Nanobody substitutions against a Paraburkholderia DUF3892 domain-containing protein

Target, the DUF3892 domain-containing protein or one domain of it: MPRYQVTCITLTGGVRTHQHIATIGFSNGVRWTRQQGVDFLRLAGNSLYIADRQGTVEINVVNDIPPYLRTRADGRYTDNLLALPACGSEL

Starting nanobody, numbered sequentially along its chain: QVQLVESGGGLVQPGGRLRLSCAASGFTFSDYFMQWYRQSPGTERELVAAILFDGGLTDYGDSVKGRFTISRDNAKTTVYLEMNSLKPEDTATYYCSAFGEGVQYWGRGTQVTVSS

Modelled complex:
Amino acid sequence: MPRYQVTCITLTGGVRTHQHIATIGFSNGVRWTRQQGVDFLRLAGNSLYIADRQGTVEINVVNDIPPYLRTRADGRYTDNLLALPACGSEL
Amino acid sequence: QVQLVESGGGLVQPGGRLRLSCAASGFTFSDYFMQWYRQSPGTERELVAAILFDGGLTDYGDSVKGRFTISRDNAKTTVYLEMNSLKPEDTATYYCSAFGEGVQYWGRGTQVTVSS
């Protein structure tokens, strides 16, 4: 089933919150809007994650209005998605 | 109104090739990820291949990986499935599917039969 690593984000405006994530990005340069990430995750079997030195953390949909993306571990939402670099950073 | 129309199915010998097409209309094609599913009689529908929004991310079922290639042309609002090295177990009705904005659409299917 489709499973992809998110490696970067972009934000709308100057506020650094999950609701202001405008896009998520992948290692091959592909970028999705927040809604595209939500749509992808709402299909059963699809997953998105981030990876760091300690492992992977799953990204979930937060069913707010409008819905948004946030990492979740051990039954709790976490802020790992906001710690990703901005899309367009060079390796 | 949304339409997905599959074409390119048929009868082919084992080891043969086919190219399926799915012409789409009635929605903003680039906002939807596109999938191919297949179903044999008496089985559940299974995912064959998926290609996301702008074509940069693809995925395949394990049984077809390396033999099938999905692609899309957003200007022609069409998704393709190139099928190589076909086997009898690939015999099925192949369905085009589109998902986006919380909604999934299905085509009517095209039959692929691999038999000597």

All structures and binding effects here were predicted by computation, and none was measured.

Trial 1. With E101->H, the binder was predicted to bind about as before. In CDR3, E101 had hydrogen-bonded to the target's D39 through the backbone, an interaction that needs no particular side chain. Histidine removed a negative charge near that aspartate, but the variant could not be placed confidently, and the starting sequence remained the best design so far.

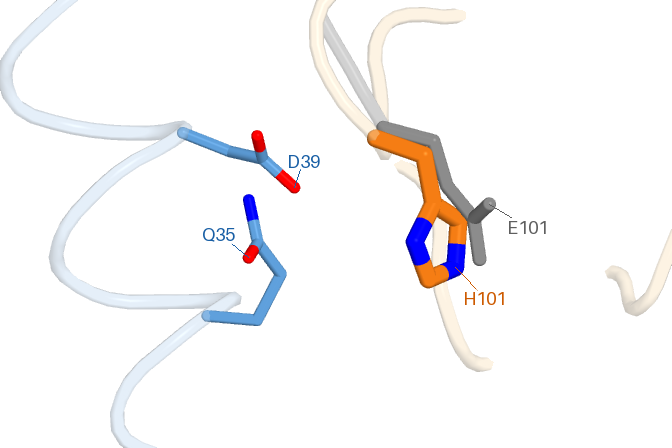
E101->H near the target's Q35 and D39, with the old side chain in gray, the new one in orange and target residues in blue. Here and below, any dashes link polar atoms that lie close in one sampled model; the discussion ignores those that don't recur across predictions.

Trial 2. The predicted verdict on G56->R was that binding worsened. This CDR2 glycine had made a backbone hydrogen bond to the target's N28, and the arginine variant had no reliable pose. Glycine allows backbone angles that other residues resist, so a long side chain may have strained or crowded the loop.

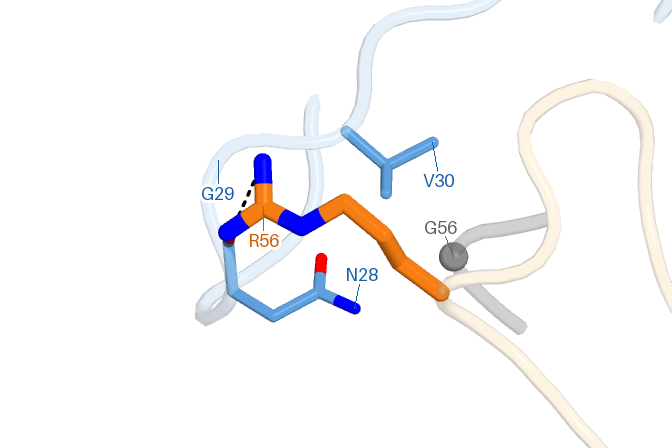
G56->R beside the target's N28, G29 and V30.

Trial 3. F33->L made the binder bind worse in the prediction. The CDR1 phenylalanine had rested against the target's F40 and L43, while the variant's position was uncertain. Leucine is also hydrophobic, but it probably could not replace the flat ring on this patch.

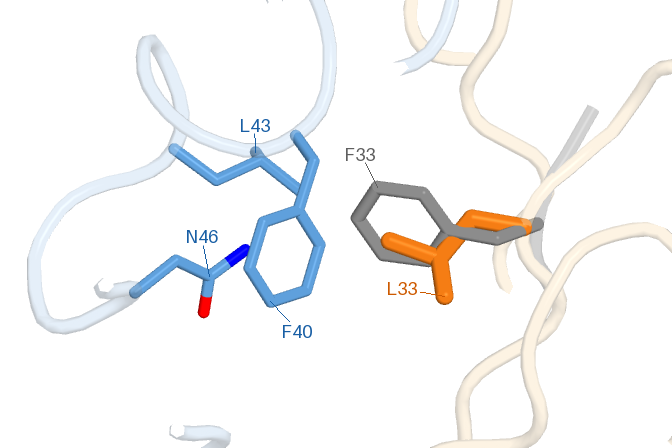
F33->L with the target's F40, L43 and N46.

Trial 4. Carrying F99->T, the binder was expected to bind less readily. F99, in CDR3, had lain against the target's D39 and L43. No dependable arrangement emerged with threonine, whose short, partly polar side chain would likely leave the target's leucine less well covered.

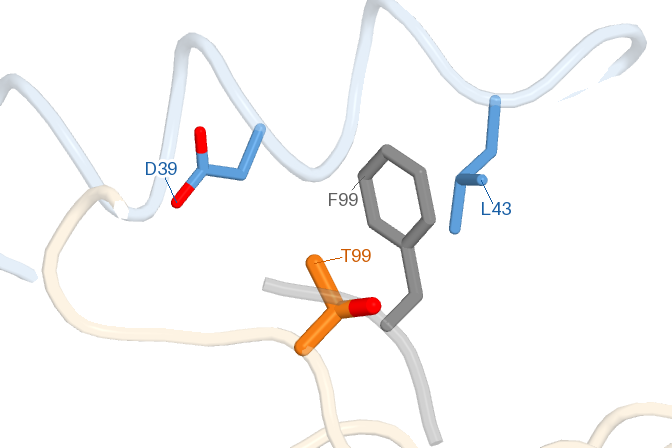
F99->T next to the target's D39 and L43.

Trial 5. For L52->Y, the computed verdict was improved binding. The CDR2 leucine had touched the target's Y4, W32 and F40, and tyrosine kept the same partners, plausibly fitting well among their aromatic rings. The binder's D59 also gained a hydrogen bond to the target's Y4, so the benefit may have been partly indirect. This became the best design so far.

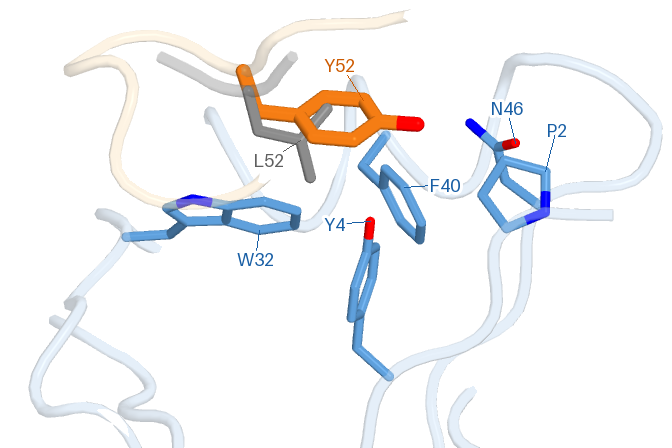
L52->Y among the target's P2, Y4, W32, F40 and N46.

Trial 6. E101->H, now added to the Y52 design, made predicted binding better. Both glutamate and histidine formed the backbone hydrogen bond to the target's D39, so the contacts did not explain the gain. Relief of repulsion between the acidic side chains is a possibility, although trial 1 showed that the benefit depended on the rest of the binder. H101 was carried forward with Y52.

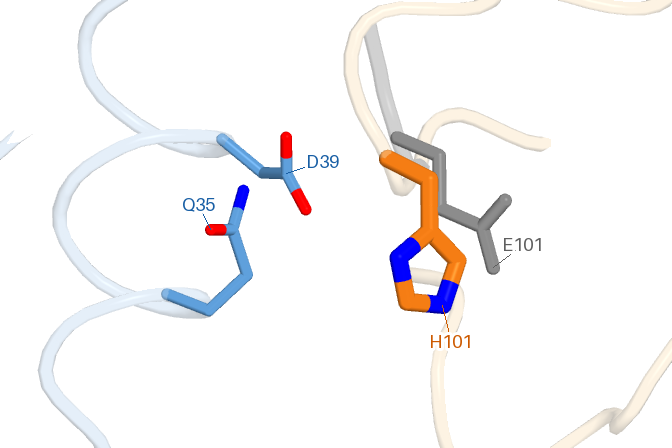
E101->H in the Y52 design, near the target's Q35 and D39.

Trial 7. With F53->D, the binder was predicted to bind far less readily. The CDR2 ring had sat against the target's W32 and Q36, and the variant could not be located with confidence. Aspartate offers little nonpolar surface to a tryptophan, and burying its charge would be costly.

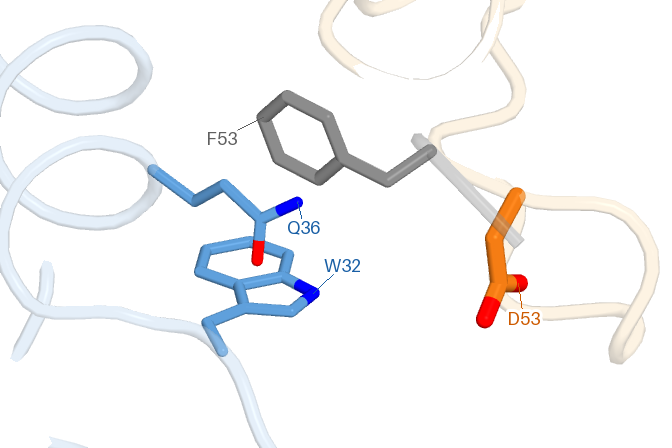
F53->D, laid onto the earlier design's pose, with the target's W32 and Q36.

Trial 8. The modelled verdict on D59->A was that binding improved. In CDR2, D59 had touched the target's P2 and hydrogen-bonded to its Y4. Alanine gave up the bond but kept the proline contact, and the binder's Y52 now reached P2 as well. A small nonpolar group may have suited this spot better than a carboxylate that had to shed water. A59 joined Y52 and H101 in the best design so far.

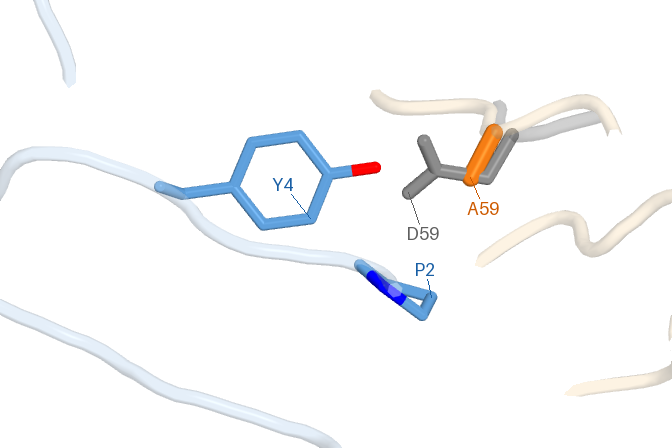
D59->A beside the target's P2 and Y4.

Trial 9. D54->Y made the computed binding much worse. This CDR2 aspartate had only grazed the target's V30, and tyrosine instead brushed its Q36. The binder's G102 even gained a backbone hydrogen bond to the target's D39. These contacts did not account for the loss, though aspartate may have helped shape the CDR2 turn.

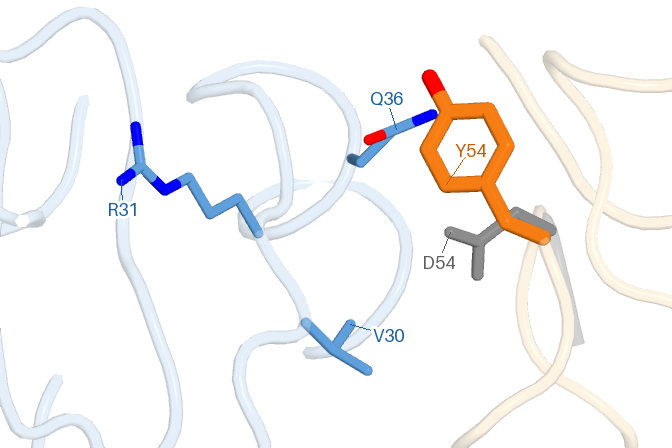
D54->Y near the target's V30, R31 and Q36.

Trial 10. After the reversion H101->E, the binder was expected to bind far less readily. Histidine had held the backbone hydrogen bond to the target's D39, whereas the glutamate variant lacked a trustworthy pose. This agreed with trial 6: in designs carrying Y52, an acid here was disfavored, perhaps because of the target's nearby negative charge.

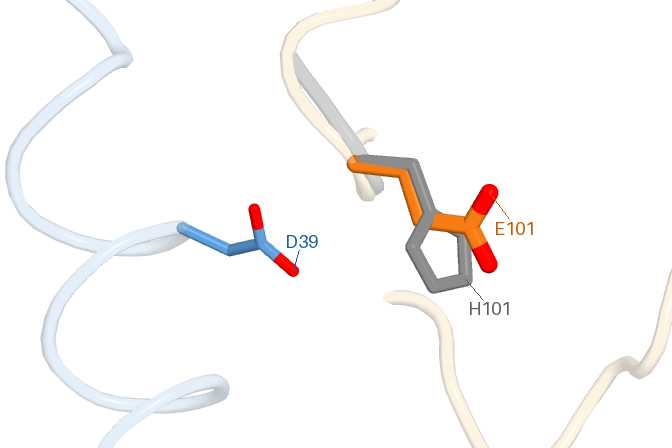
H101->E, laid onto the earlier design's pose, beside the target's D39.

Trial 11. The predicted verdict on Y52->A was roughly steady binding. Tyrosine had contacted the target's P2, Y4, W32 and F40, and alanine retained only W32. The binder's F33 picked up a contact with P2, while its H101 lost the backbone bond to the target's D39. Neighboring residues may have partly compensated, and the ring was evidently not essential in this design. With no clear gain, Y52 stayed.

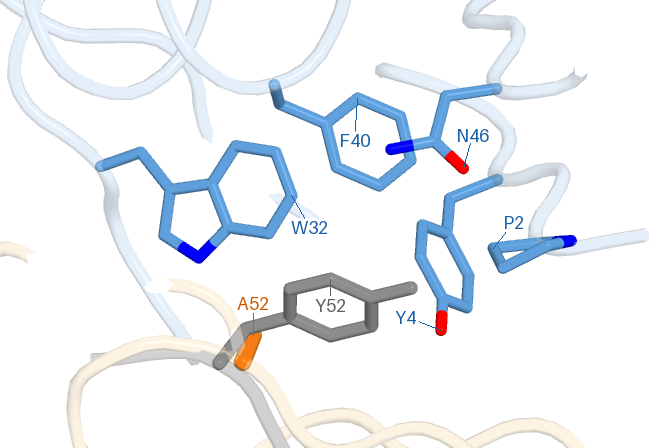
Y52->A with the target's P2, Y4, W32, F40 and N46.

Trial 12. L57->G made the binder bind much worse in the model. This CDR2 leucine had nestled against Y4, F26, V30 and W32 on the target's strands, and no convincing complex was found without it. Glycine would leave that hydrophobic surface unfilled and could also loosen the loop.

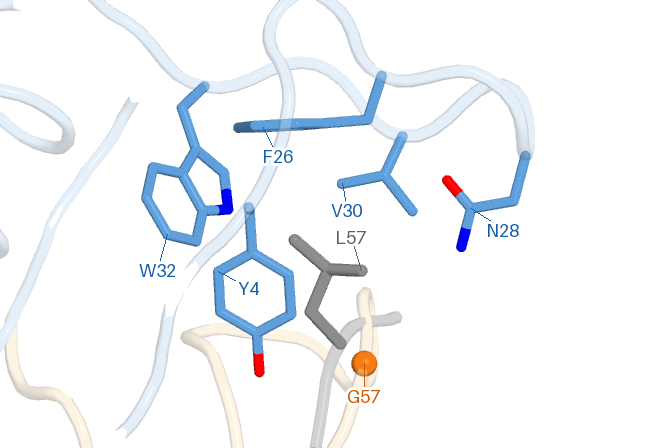
L57->G, laid onto the earlier design's pose, with the target's Y4, F26, N28, V30 and W32.

Trial 13. Carrying G102->D, the binder was predicted to bind far less readily. The CDR3 glycine had made only light contact with the target's D39 and R42, and the variant's placement was unreliable. Aspartate might have paired with the arginine, but repulsion from D39 or the loss of glycine's flexibility may have mattered more.

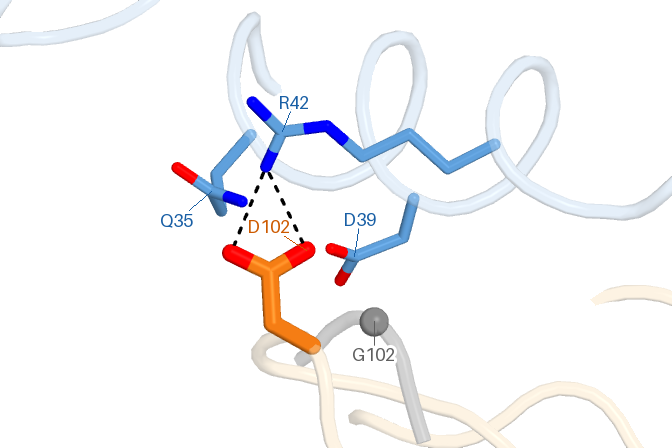
G102->D near the target's Q35, D39 and R42.

Trial 14. For G100->R, the computed verdict was sharply worsened binding. The CDR3 glycine had skimmed the target's D39, and arginine did no more than that despite its complementary charge. The binder also shifted on the target, suggesting that the original arrangement could not accommodate the long side chain.

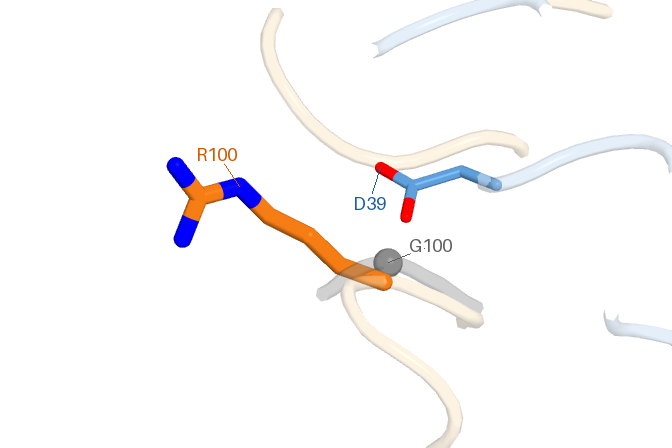
G100->R beside the target's D39.

Trial 15. F53->W made predicted binding far worse. The contacts of phenylalanine with the target's W32 and Q36 gave way to an uncertain pose. Tryptophan preserved aromatic character, so its larger ring system may simply have fitted poorly between the target's strand and helix.

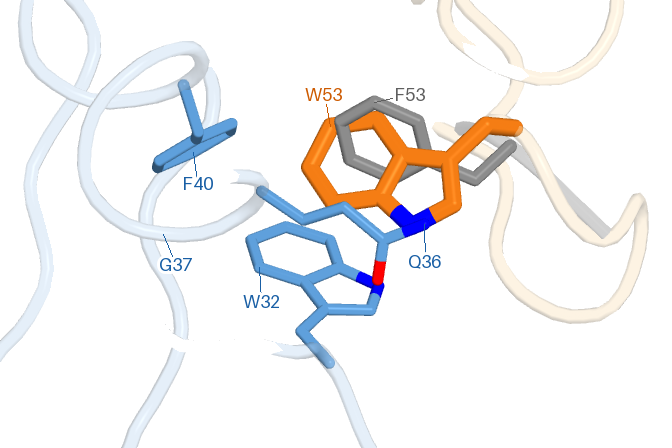
F53->W, laid onto the earlier design's pose, with the target's W32, Q36, G37 and F40.

Trial 16. With F33->Y, the binder was expected to bind much less readily. F33 had lain against the target's F40 and L43, and adding just a hydroxyl left no well-defined complex. That group may have been crowded or buried without a partner. Together with trial 3, this suggested a need for both the shape and the nonpolar character of phenylalanine.

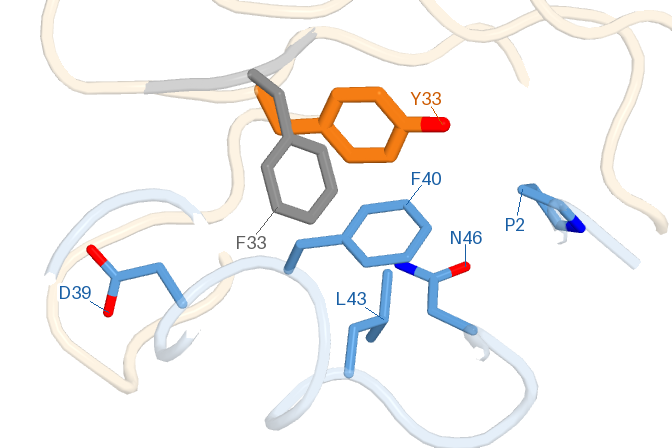
F33->Y, laid onto the earlier design's pose, with the target's P2, D39, F40, L43 and N46.

Trial 17. The modelled verdict on the reversion Y52->L was that binding worsened greatly. Tyrosine had reached the target's P2, Y4, W32 and F40, while the leucine variant could not be positioned reliably. Lost contact area alone cannot explain this, because the smaller alanine had been tolerated. Leucine's branched shape may have been awkward here, particularly alongside the binder's A59 and H101.

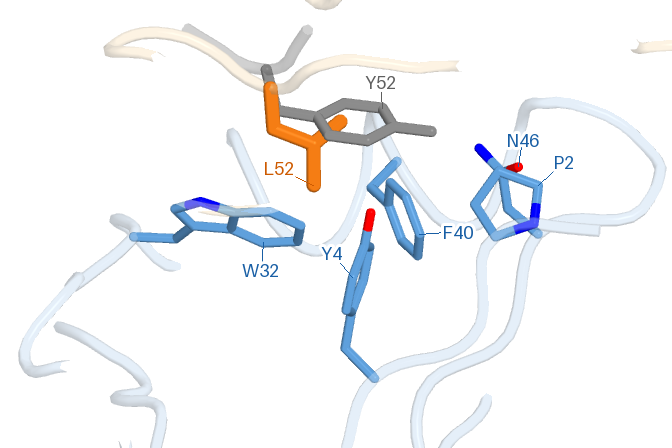
Y52->L among the target's P2, Y4, W32, F40 and N46.

Trial 18. F53->K made the binder bind far worse in the prediction. Phenylalanine had covered the target's W32 and Q36, and the lysine variant yielded no credible pose. Lysine can interact favorably with aromatic rings, but the results for aspartate, tryptophan and lysine together pointed to a site suited to a nonpolar ring of phenylalanine's size.

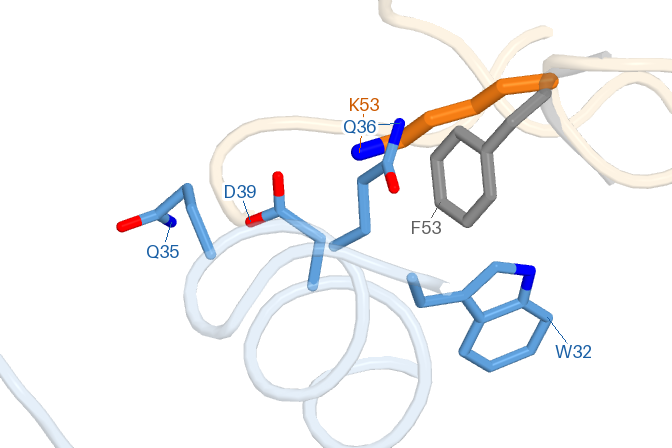
F53->K, laid onto the earlier design's pose, with the target's W32, Q35, Q36 and D39.

Trial 19. Carrying L57->Y, the binder was predicted to bind far less readily. Leucine had fitted against the target's Y4, F26, V30 and W32, and the variant's binding position was unresolved. Since glycine also fared badly, this site probably needed filling but could not take a long, rigid ring with a polar tip.

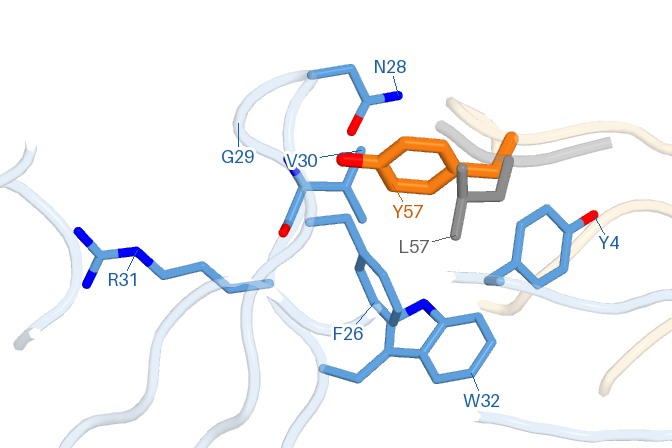
L57->Y, laid onto the earlier design's pose, with the target's Y4, F26, N28, G29, V30, R31 and W32.

The best design overall came from trial 8 and combined L52->Y, D59->A and E101->H. It was predicted to bind far better than the starting nanobody, with moderate confidence in its modelled interface.

Final nanobody: QVQLVESGGGLVQPGGRLRLSCAASGFTFSDYFMQWYRQSPGTERELVAAIYFDGGLTAYGDSVKGRFTISRDNAKTTVYLEMNSLKPEDTATYYCSAFGHGVQYWGRGTQVTVSS

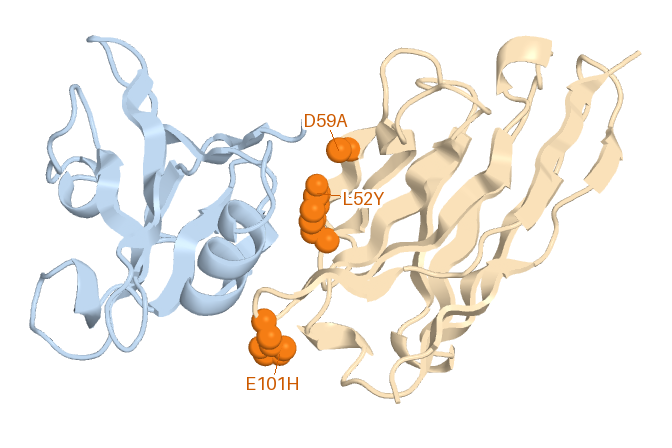
The whole final complex, with the target in pale blue, the binder in pale orange and side chains that differ from the start as orange spheres.

Against this target, the predictions favor closely fitted hydrophobic side chains. The binder's L57 covers the strand residues Y4, F26, V30 and W32, its F53 meets W32 and Q36, and its F33 meets F40 and L43. Every replacement tried at those binder positions was unfavorable, including other aromatics. The binder's F99, which finished against the target's R42 and L43, was also preferred to threonine. At binder position 52 the predictions favor tyrosine over leucine, although alanine did about as well as tyrosine.

Beside the target's P2, which the binder's framework L47 also touches, they favor a small nonpolar residue at binder position 59, even at the cost of a hydrogen bond. The final design's hydrogen bonds involve the backbone, linking the binder's G56, T58 and H101 to the target's N28, Y4 and D39, respectively. Near D39, the predictions favor histidine at binder position 101 once Y52 is present, and disfavor acids at 101 and 102. They also argue against putting arginine in place of the binder's G56 or G100, or tyrosine in place of its D54, since even residues with little side-chain contact proved sensitive to substitution.